# Nanobody designs against a Sphingomonas acyl-CoA thioesterase

The target was an acyl-CoA thioesterase from Sphingomonas.

Target sequence: MAFIRQTQVRFAHVDAAGIVFYPRYFEMVNAIVEDLFAACGEDFAELHLRQGKGVPTVNVAIDFTAPSRLGELLDFDLCLMRLGRSALTLGVEARCAGAQRLMGSVTLVRIDLASGASEAWPSDLATRLRNTLMDPAI

Starting nanobody, numbered sequentially along the chain: EVQLQESGGGLVQAGGSLRLSCAASGSISGIIRTGWYRQAPGKQREVVAVIFSDGSTDYVDSVKGRFTISRDNAKNTVYLQMNSLKPEDTAVYYCNVRRMVPGSRSEWGKGTLVTVSS

A model of the two together, with the target as the first chain:
């Protein structure tokens, strides 16, 4: 199935009209990407600070389909669109009470921080990403 | 809604080959990937191979080099060519699609049995 996380729209996310200012969605999406990697055993602090690896975002494409308002609960759904040697493309959707608020994709690349060069996903991590994002959940 | 029809399963001797087919019909726009899963007796269903909308593929390690997933867009059909079959490949094989549409949808076929005798 998919990887799902809920985020509440807070005062810091909205403009004067109480509507989410679009860069705040990118912060929400990034937090959920971090949660995905943590669920796969790759906590971002450990990854970056101890192992010297990174997963920079190299592309984001999002259609904003309806406004989100202060106090609403957004259900974010990540799904696997592509798992390459060093790249991962995630489909992203956010819903509020079943109604769509955004849909799109995010692409990450695994790199060695010292060299800046892309490198392959470790076999164990690729397996956990695949299982988490393509698990045939009940 | 998407309907999936698997075919091509059967009984085969170890070392043999089979080709599974998954024909998709209905609301097929927005499919971002098609995958083959399998479930052996007493085991959990696992992903075997996937083909993404851009044509790229991914395989579980146990089938790399033996299985090939491919797509015929004109027929809306995804194939799994299974070569060098082993008894441990015995399972019910399921086709699954994921669509990126409002409400994100995943659809399953009914499965096709593959039995590999030693």
């Amino acid at each position: 199935m998919a990887f799902i996380r809920q985020t509440q729209v807070r005062f810091a996310h909205v403009d004067a009209a109480g509507i989410v200012f679009y860069p705040r969605y990118f912060e929400m999406v990034n937090a959920i990407v971090e949660d995905l990697f943590a669920a796969c055993g790759e906590d971002f602090a450990e990854l970056h600070l101890r192992q010297g690896k990174g997963v920079p975002t190299v592309n984001v494409a999002i259609d904003f389909t309806a406004p989100s308002r202060l106090g609403e609960l957004l259900d974010f759904d990540l799904c696997l669109m592509r798992l390459g040697r060093s790249a991962l493309t995630l489909g992203v959707e956010a819903r509020c009470a079943g109604a769509q608020r955004l849909m799109g994709s995010v692409t990450l690349v695994r790199i060695d921080l010292a060299s800046g060069a892309s490198e392959a996903w470790p076999s164990d991590l690729a397996t956990r990403l695949r299982n988490t994002l393509m698990d045939p959940a009940i | 809604e998407v309907q999936l029809q698997e075919s091509g399963g059967g009984l085969v001797q170890a070392g043999g080959s089979l080709r599974l087919s998954c024909a998709a019909s209905g609301s097929i726009s927005g499919i971002i990937r098609t995958g083959w899963y399998r479930q052996a007796p007493g085991k959990q269903r696992e992903v075997v191979a996937v083909i993404f909308s851009d044509g790229s593929t991914d395989y579980v390690d146990s089938v790399k080099g033996r299985f090939t997933i491919s797509r015929d867009n004109a027929k809306n059909t995804v194939y799994l060519q299974m070569n060098s079959l082993k008894p441990e490949d015995t399972a019910v094989y399921y086709c699954n699609v994921r669509r990126m549409v409002p409400g994100s949808r995943s659809e399953w076929g009914k499965g096709t049995l593959v039995t590999v005798s030693s």

All structures and binding outcomes here were computed, and none was measured in an assay.

## 1. Asp54Gln and Val101His

With Asp54Gln in CDR2 and Val101His in CDR3, the nanobody was predicted to bind far less tightly than the baseline, the starting sequence. Asp54 had formed a salt bridge with target Arg82, while Val101 only grazed target Glu93, Gln100 and Met103. The variant could not be placed reliably. Losing the charge pair was a plausible cause, but neither substitution was tested alone.

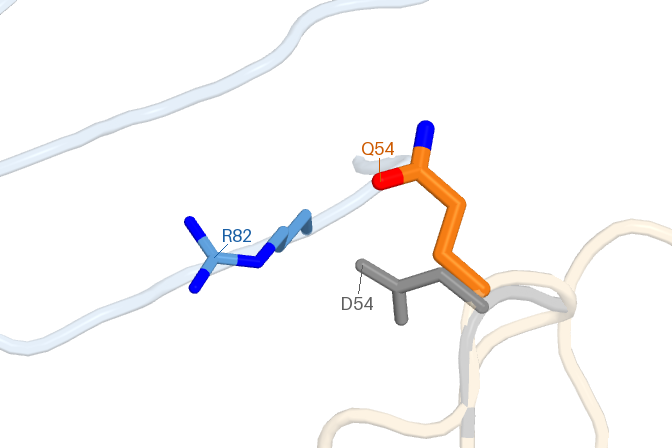
Asp54Gln laid onto the earlier pose near target Arg82, with the old side chain gray, the new one orange and target residues blue. Each close-up shows one of several predicted models, with close polar atoms joined by dashes; the text counts only contacts that most of the models share.

## 2. Gly103Glu

Gly103Glu, in CDR3, was likely detrimental to binding. The glycine backbone had hydrogen-bonded to target Glu93, and the variant's pose was uncertain. A side chain may have crowded this part of the loop, and an acidic one could also have been repelled by Glu93.

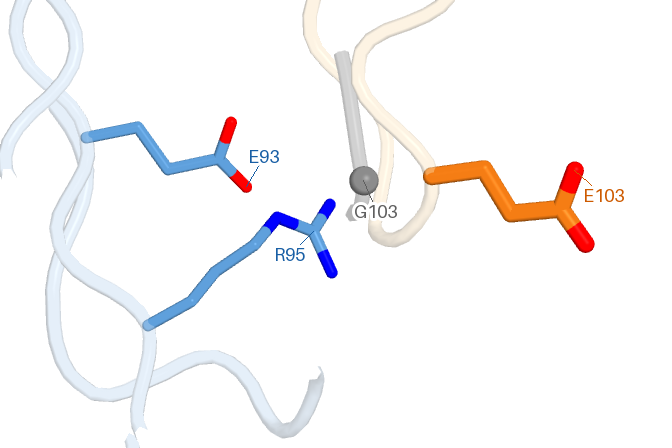
Gly103Glu with target Glu93 and Arg95.

## 3. Arg33Val

Predicted affinity fell sharply with Arg33Val, in CDR1. Arg33 had donated a hydrogen bond to the backbone of target Leu80 while lying against target Met134. Valine is short and has no side-chain donor, which may explain why no dependable pose emerged.

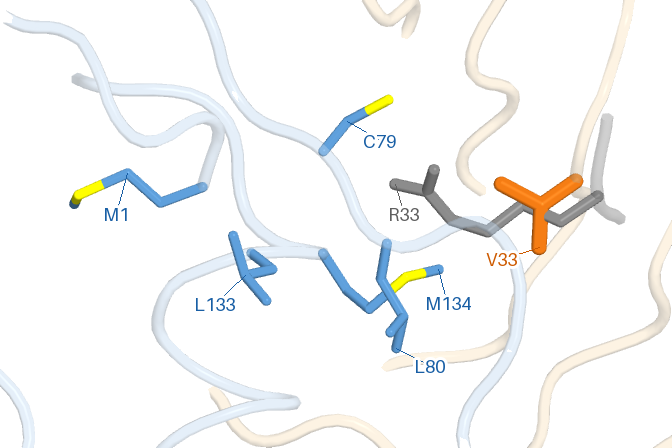
Arg33Val with target residues including Leu80 and Met134.

## 4. Ser56Thr

Following Ser56Thr in CDR2, modelled binding was essentially unaltered. Serine and threonine both just brushed target Arg82, so the extra methyl group apparently had little to engage. The baseline kept serine.

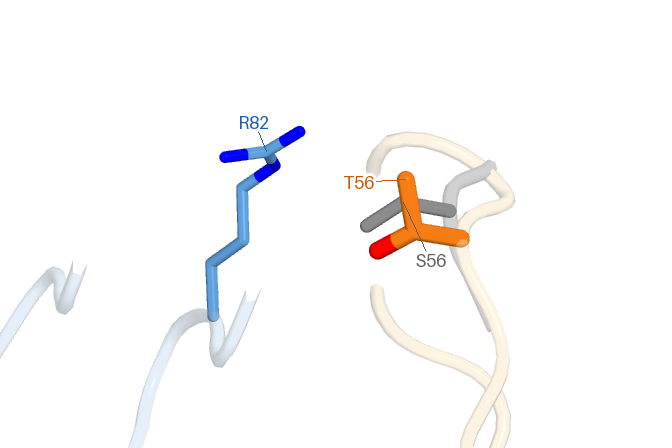
Ser56Thr with target Arg82.

## 5. Ser56Gly

In the Ser56Gly variant, the predicted interaction was strengthened. Glycine made the same marginal contact with target Arg82 as serine, so the contacts did not explain the gain. It may have eased the CDR2 turn by allowing backbone angles unfavorable to serine and threonine. Gly56 entered the baseline.

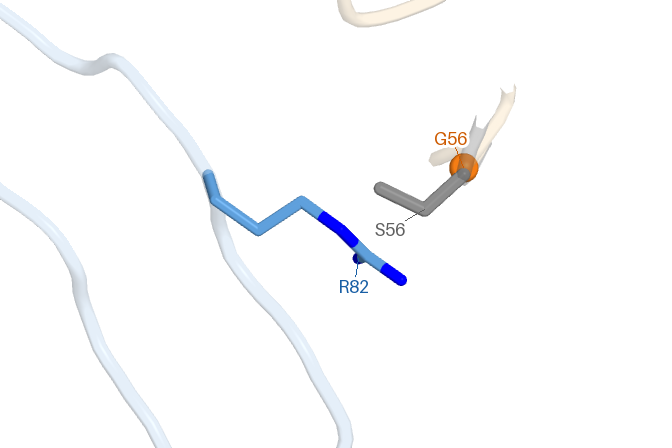
Ser56Gly with target Arg82.

## 6. Phe52Asp

Phe52Asp, in CDR2, gave a binder that was likely looser than the baseline. The phenyl ring had covered the target strand from Leu80 to Leu83. Aspartate instead formed a salt bridge with target Arg82, while binder Asp54 lost its own bridge to that arginine and binder Arg33 left target Met134.

New contacts appeared between binder Arg45 and target Met134, binder Asp58 and target Leu83, and the binder Tyr59 backbone and target Arg130. These apparently could not repay the lost aromatic packing, and the salt bridge had merely changed hands.

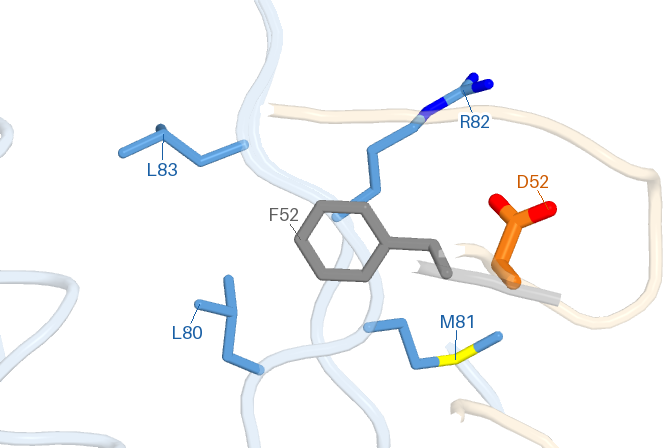
Phe52Asp with target Leu80, Met81, Arg82 and Leu83.

## 7. Arg33Tyr

The Arg33Tyr complex was expected to be much weaker than the baseline. No reliable pose was found with tyrosine at this CDR1 position. Although large and able to donate a hydrogen bond, it probably could not reach the target's Leu80 backbone as the flexible arginine had.

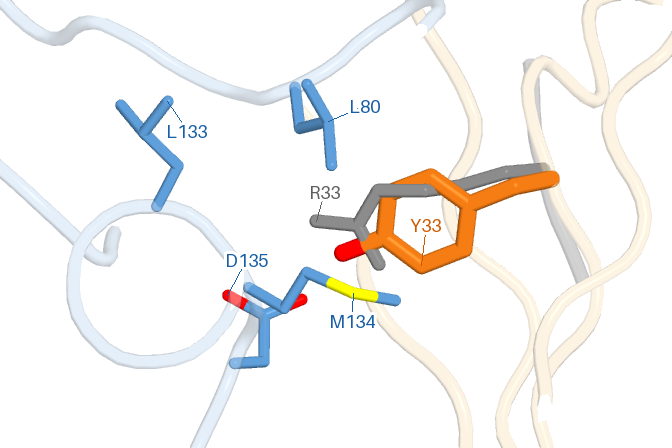
Arg33Tyr with target Leu80, Leu133, Met134 and Asp135.

## 8. Asp58Tyr

Asp58Tyr, in CDR2, was predicted to be strongly detrimental. Asp58 had formed a salt bridge with Arg130 on a target helix, and the variant's placement was uncertain. Tyrosine removed the complementary charge and added a bulky ring, either of which could have been responsible.

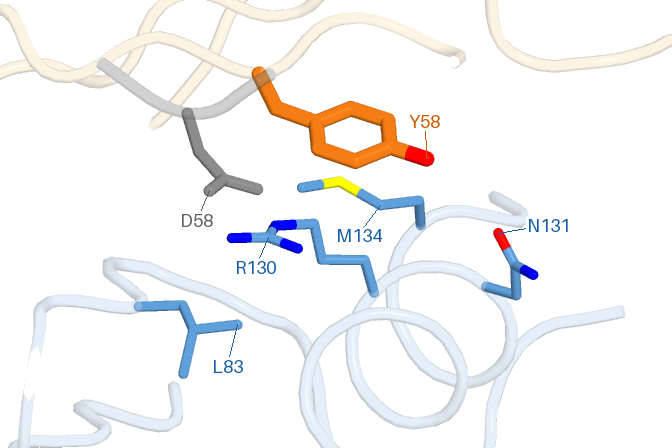
Asp58Tyr with target Leu83, Arg130, Asn131 and Met134.

## 9. Arg33Tyr and Arg98Lys

Computed affinity dropped steeply when Arg33Tyr was combined with Arg98Lys in CDR3. Arg98 had paired with target Asp77 and rested against target Cys79, and Arg33 had linked to target Leu80 and Met134. Lysine retained the positive charge, but the variant gave no trustworthy pose. Arg33Tyr alone had done the same, so little could be learned about lysine.

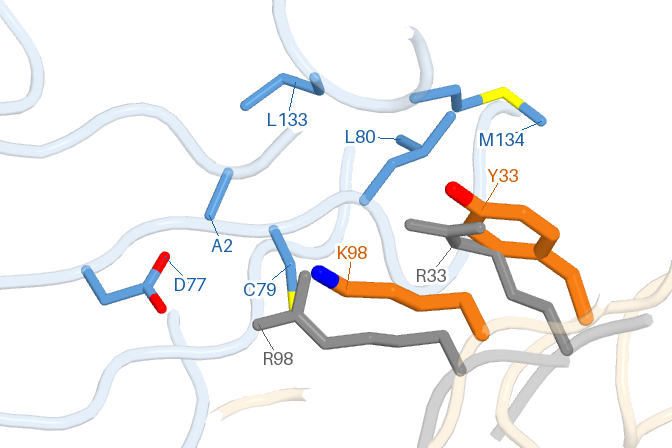
Arg33Tyr and Arg98Lys with target residues including Asp77, Cys79, Leu80 and Met134.

## 10. Phe52Asp and Asp58Gly

Following Phe52Asp and Asp58Gly, both in CDR2, predicted binding was reduced. The nanobody shifted, and Asp52 took over the salt bridge to target Arg130, leaving Gly58 in only faint contact with target Met134. The ring's packing along the target's Leu80 strand was gone. Binder Arg33 lost its hold on target Leu80 and Met134, and binder Tyr37 lost its packing against Met134.

In exchange, binder Ser53 hydrogen-bonded to the target's Met81 backbone, binder Arg98 paired with target Glu93, and the binder Gly103 backbone bonded to target Gln100. As in design 6, added polar contacts seemed a poor replacement for the original packing.

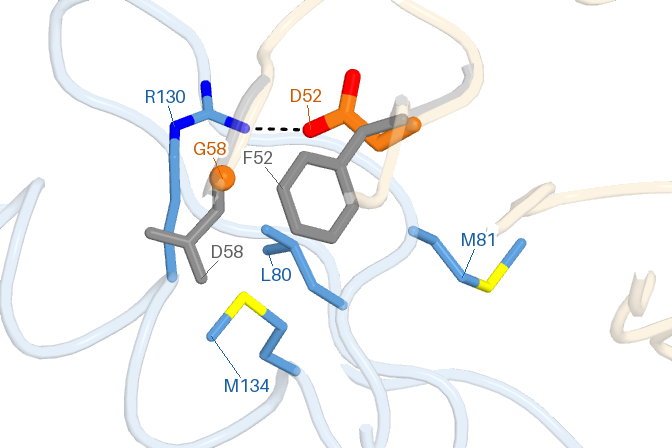
Phe52Asp and Asp58Gly, with the old binder laid onto the new pose, beside target Leu80, Met81, Arg130 and Met134.

## 11. Asp54Pro and Gly103Ile

In the variant carrying Asp54Pro in CDR2 and Gly103Ile in CDR3, the modelled interaction was greatly weakened. In this baseline, Asp54 both leaned on target Arg82 and formed a salt bridge with it, while Gly103 only skimmed target Arg95. The variant's pose remained unresolved. Proline removed a charge and isoleucine replaced a flexible glycine, but their effects could not be separated.

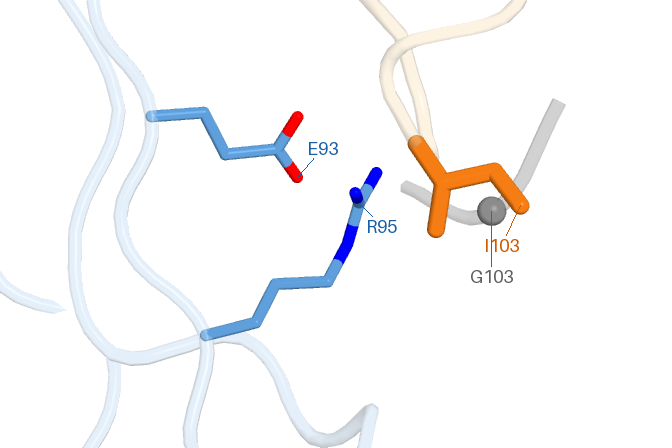
Gly103Ile with target Glu93 and Arg95.

## 12. Met100Phe

Met100Phe, in CDR3, yielded a binder that was likely much tighter than the baseline. Methionine had sat against target Gly91, Val92 and Met103. Phenylalanine kept those contacts and extended to target Cys79, Met81 and Gly104, while binder Pro102 gained packing against target Met103.

Glycines in a sheet leave room between neighboring side chains, and the broad, flat ring probably filled this nonpolar patch more completely. Phe100 was carried forward.

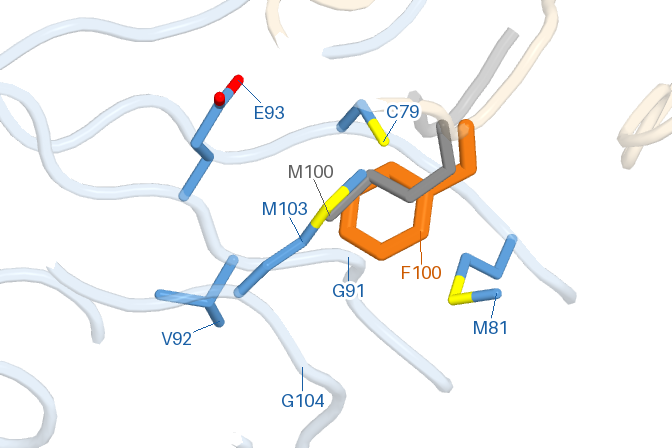
Met100Phe with target residues including Cys79, Met81, Gly91, Val92, Met103 and Gly104.

## 13. Tyr59Asp and Arg98Glu

With Tyr59Asp in CDR2 and Arg98Glu in CDR3, the complex was predicted to be tighter than the baseline. Tyr59 had scarcely reached target Arg130, whereas Asp59 hydrogen-bonded to it through its own backbone. Glu98 gave up the arginine's contacts with target Asp77 and Cys79 and instead hydrogen-bonded to the backbone of target Met1. Binder Asp61 lost a hydrogen bond to target Ser123.

The salt bridge from position 98 therefore appeared dispensable, although neither substitution could be credited individually. Both joined the baseline.

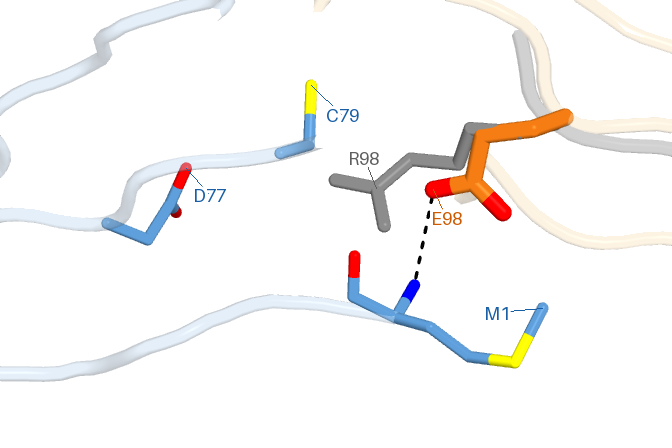
Arg98Glu with target Met1, Asp77 and Cys79.

## 14. Arg33Tyr

On the updated baseline, Arg33Tyr was again expected to be highly detrimental. This time the variant could be placed: tyrosine lay against target Leu80 and Met134 but lacked arginine's hydrogen bond to the Leu80 backbone. Together with the valine result, this suggested that packing alone was insufficient at this CDR1 position.

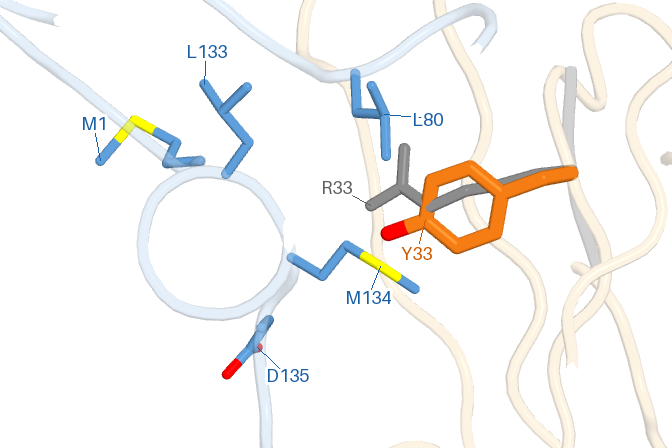
Arg33Tyr with target residues including Leu80, Leu133 and Met134.

## 15. Asp59Met

Predicted affinity stayed about the same with Asp59Met, in CDR2. The backbone hydrogen bond to target Arg130 gave way to a glancing contact, suggesting that neither this bond nor the negative charge contributed much. The baseline retained Asp59.

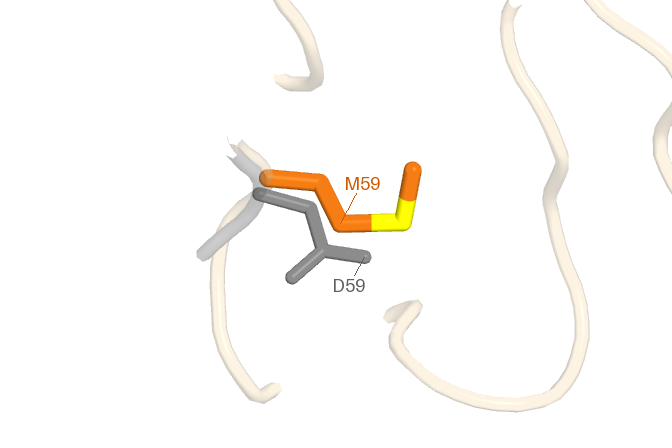
Asp59Met, with no target residue close enough to be drawn.

## The best design

Design 13 was the best overall, carrying Ser56Gly, Tyr59Asp, Arg98Glu and Met100Phe. It was predicted to bind far better than the starting nanobody, with a confidently modelled interface.

Final sequence: EVQLQESGGGLVQAGGSLRLSCAASGSISGIIRTGWYRQAPGKQREVVAVIFSDGGTDDVDSVKGRFTISRDNAKNTVYLQMNSLKPEDTAVYYCNVERFVPGSRSEWGKGTLVTVSS

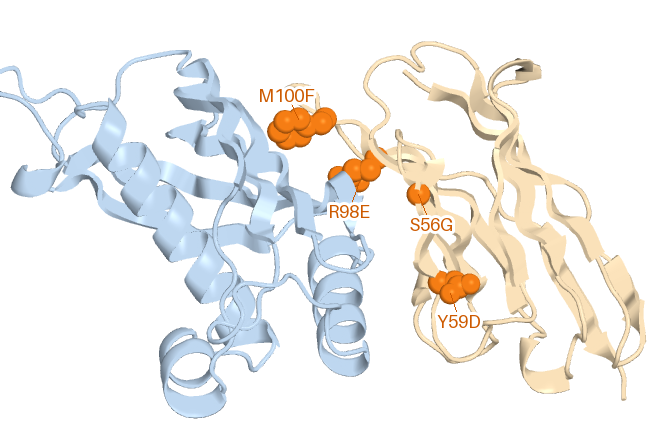
The whole final complex, with the target pale blue, the binder pale orange and the side chains that differ from the start as orange spheres.

## What the predictions favored

The predictions favored aromatic side chains against the target's strands: binder Phe100 over Cys79, Met81, Gly91, Val92, Met103 and Gly104, and binder Phe52 along Leu80 to Leu83. At binder position 33 they favored arginine, which reached the target's Leu80 backbone. Framework residues Tyr37, Arg45, Val47 and Trp108 lay against the target around Arg130, Met134 and Pro136, but were never varied.

Acidic side chains at binder positions 54 and 58 complemented target Arg82 and Arg130, although position 54 was only changed alongside other substitutions. Glycine was preferred at binder positions 56 and 103. Position 59 was tolerant, and position 98 did not need a positive charge; in the final model, binder Arg105 paired with target Asp77 instead.

The changes to avoid, by these predictions, were replacing Arg33 with valine or tyrosine, trading the Phe52 ring for an acid, putting tyrosine at position 58, and adding an acidic side chain at binder position 103 beside target Glu93.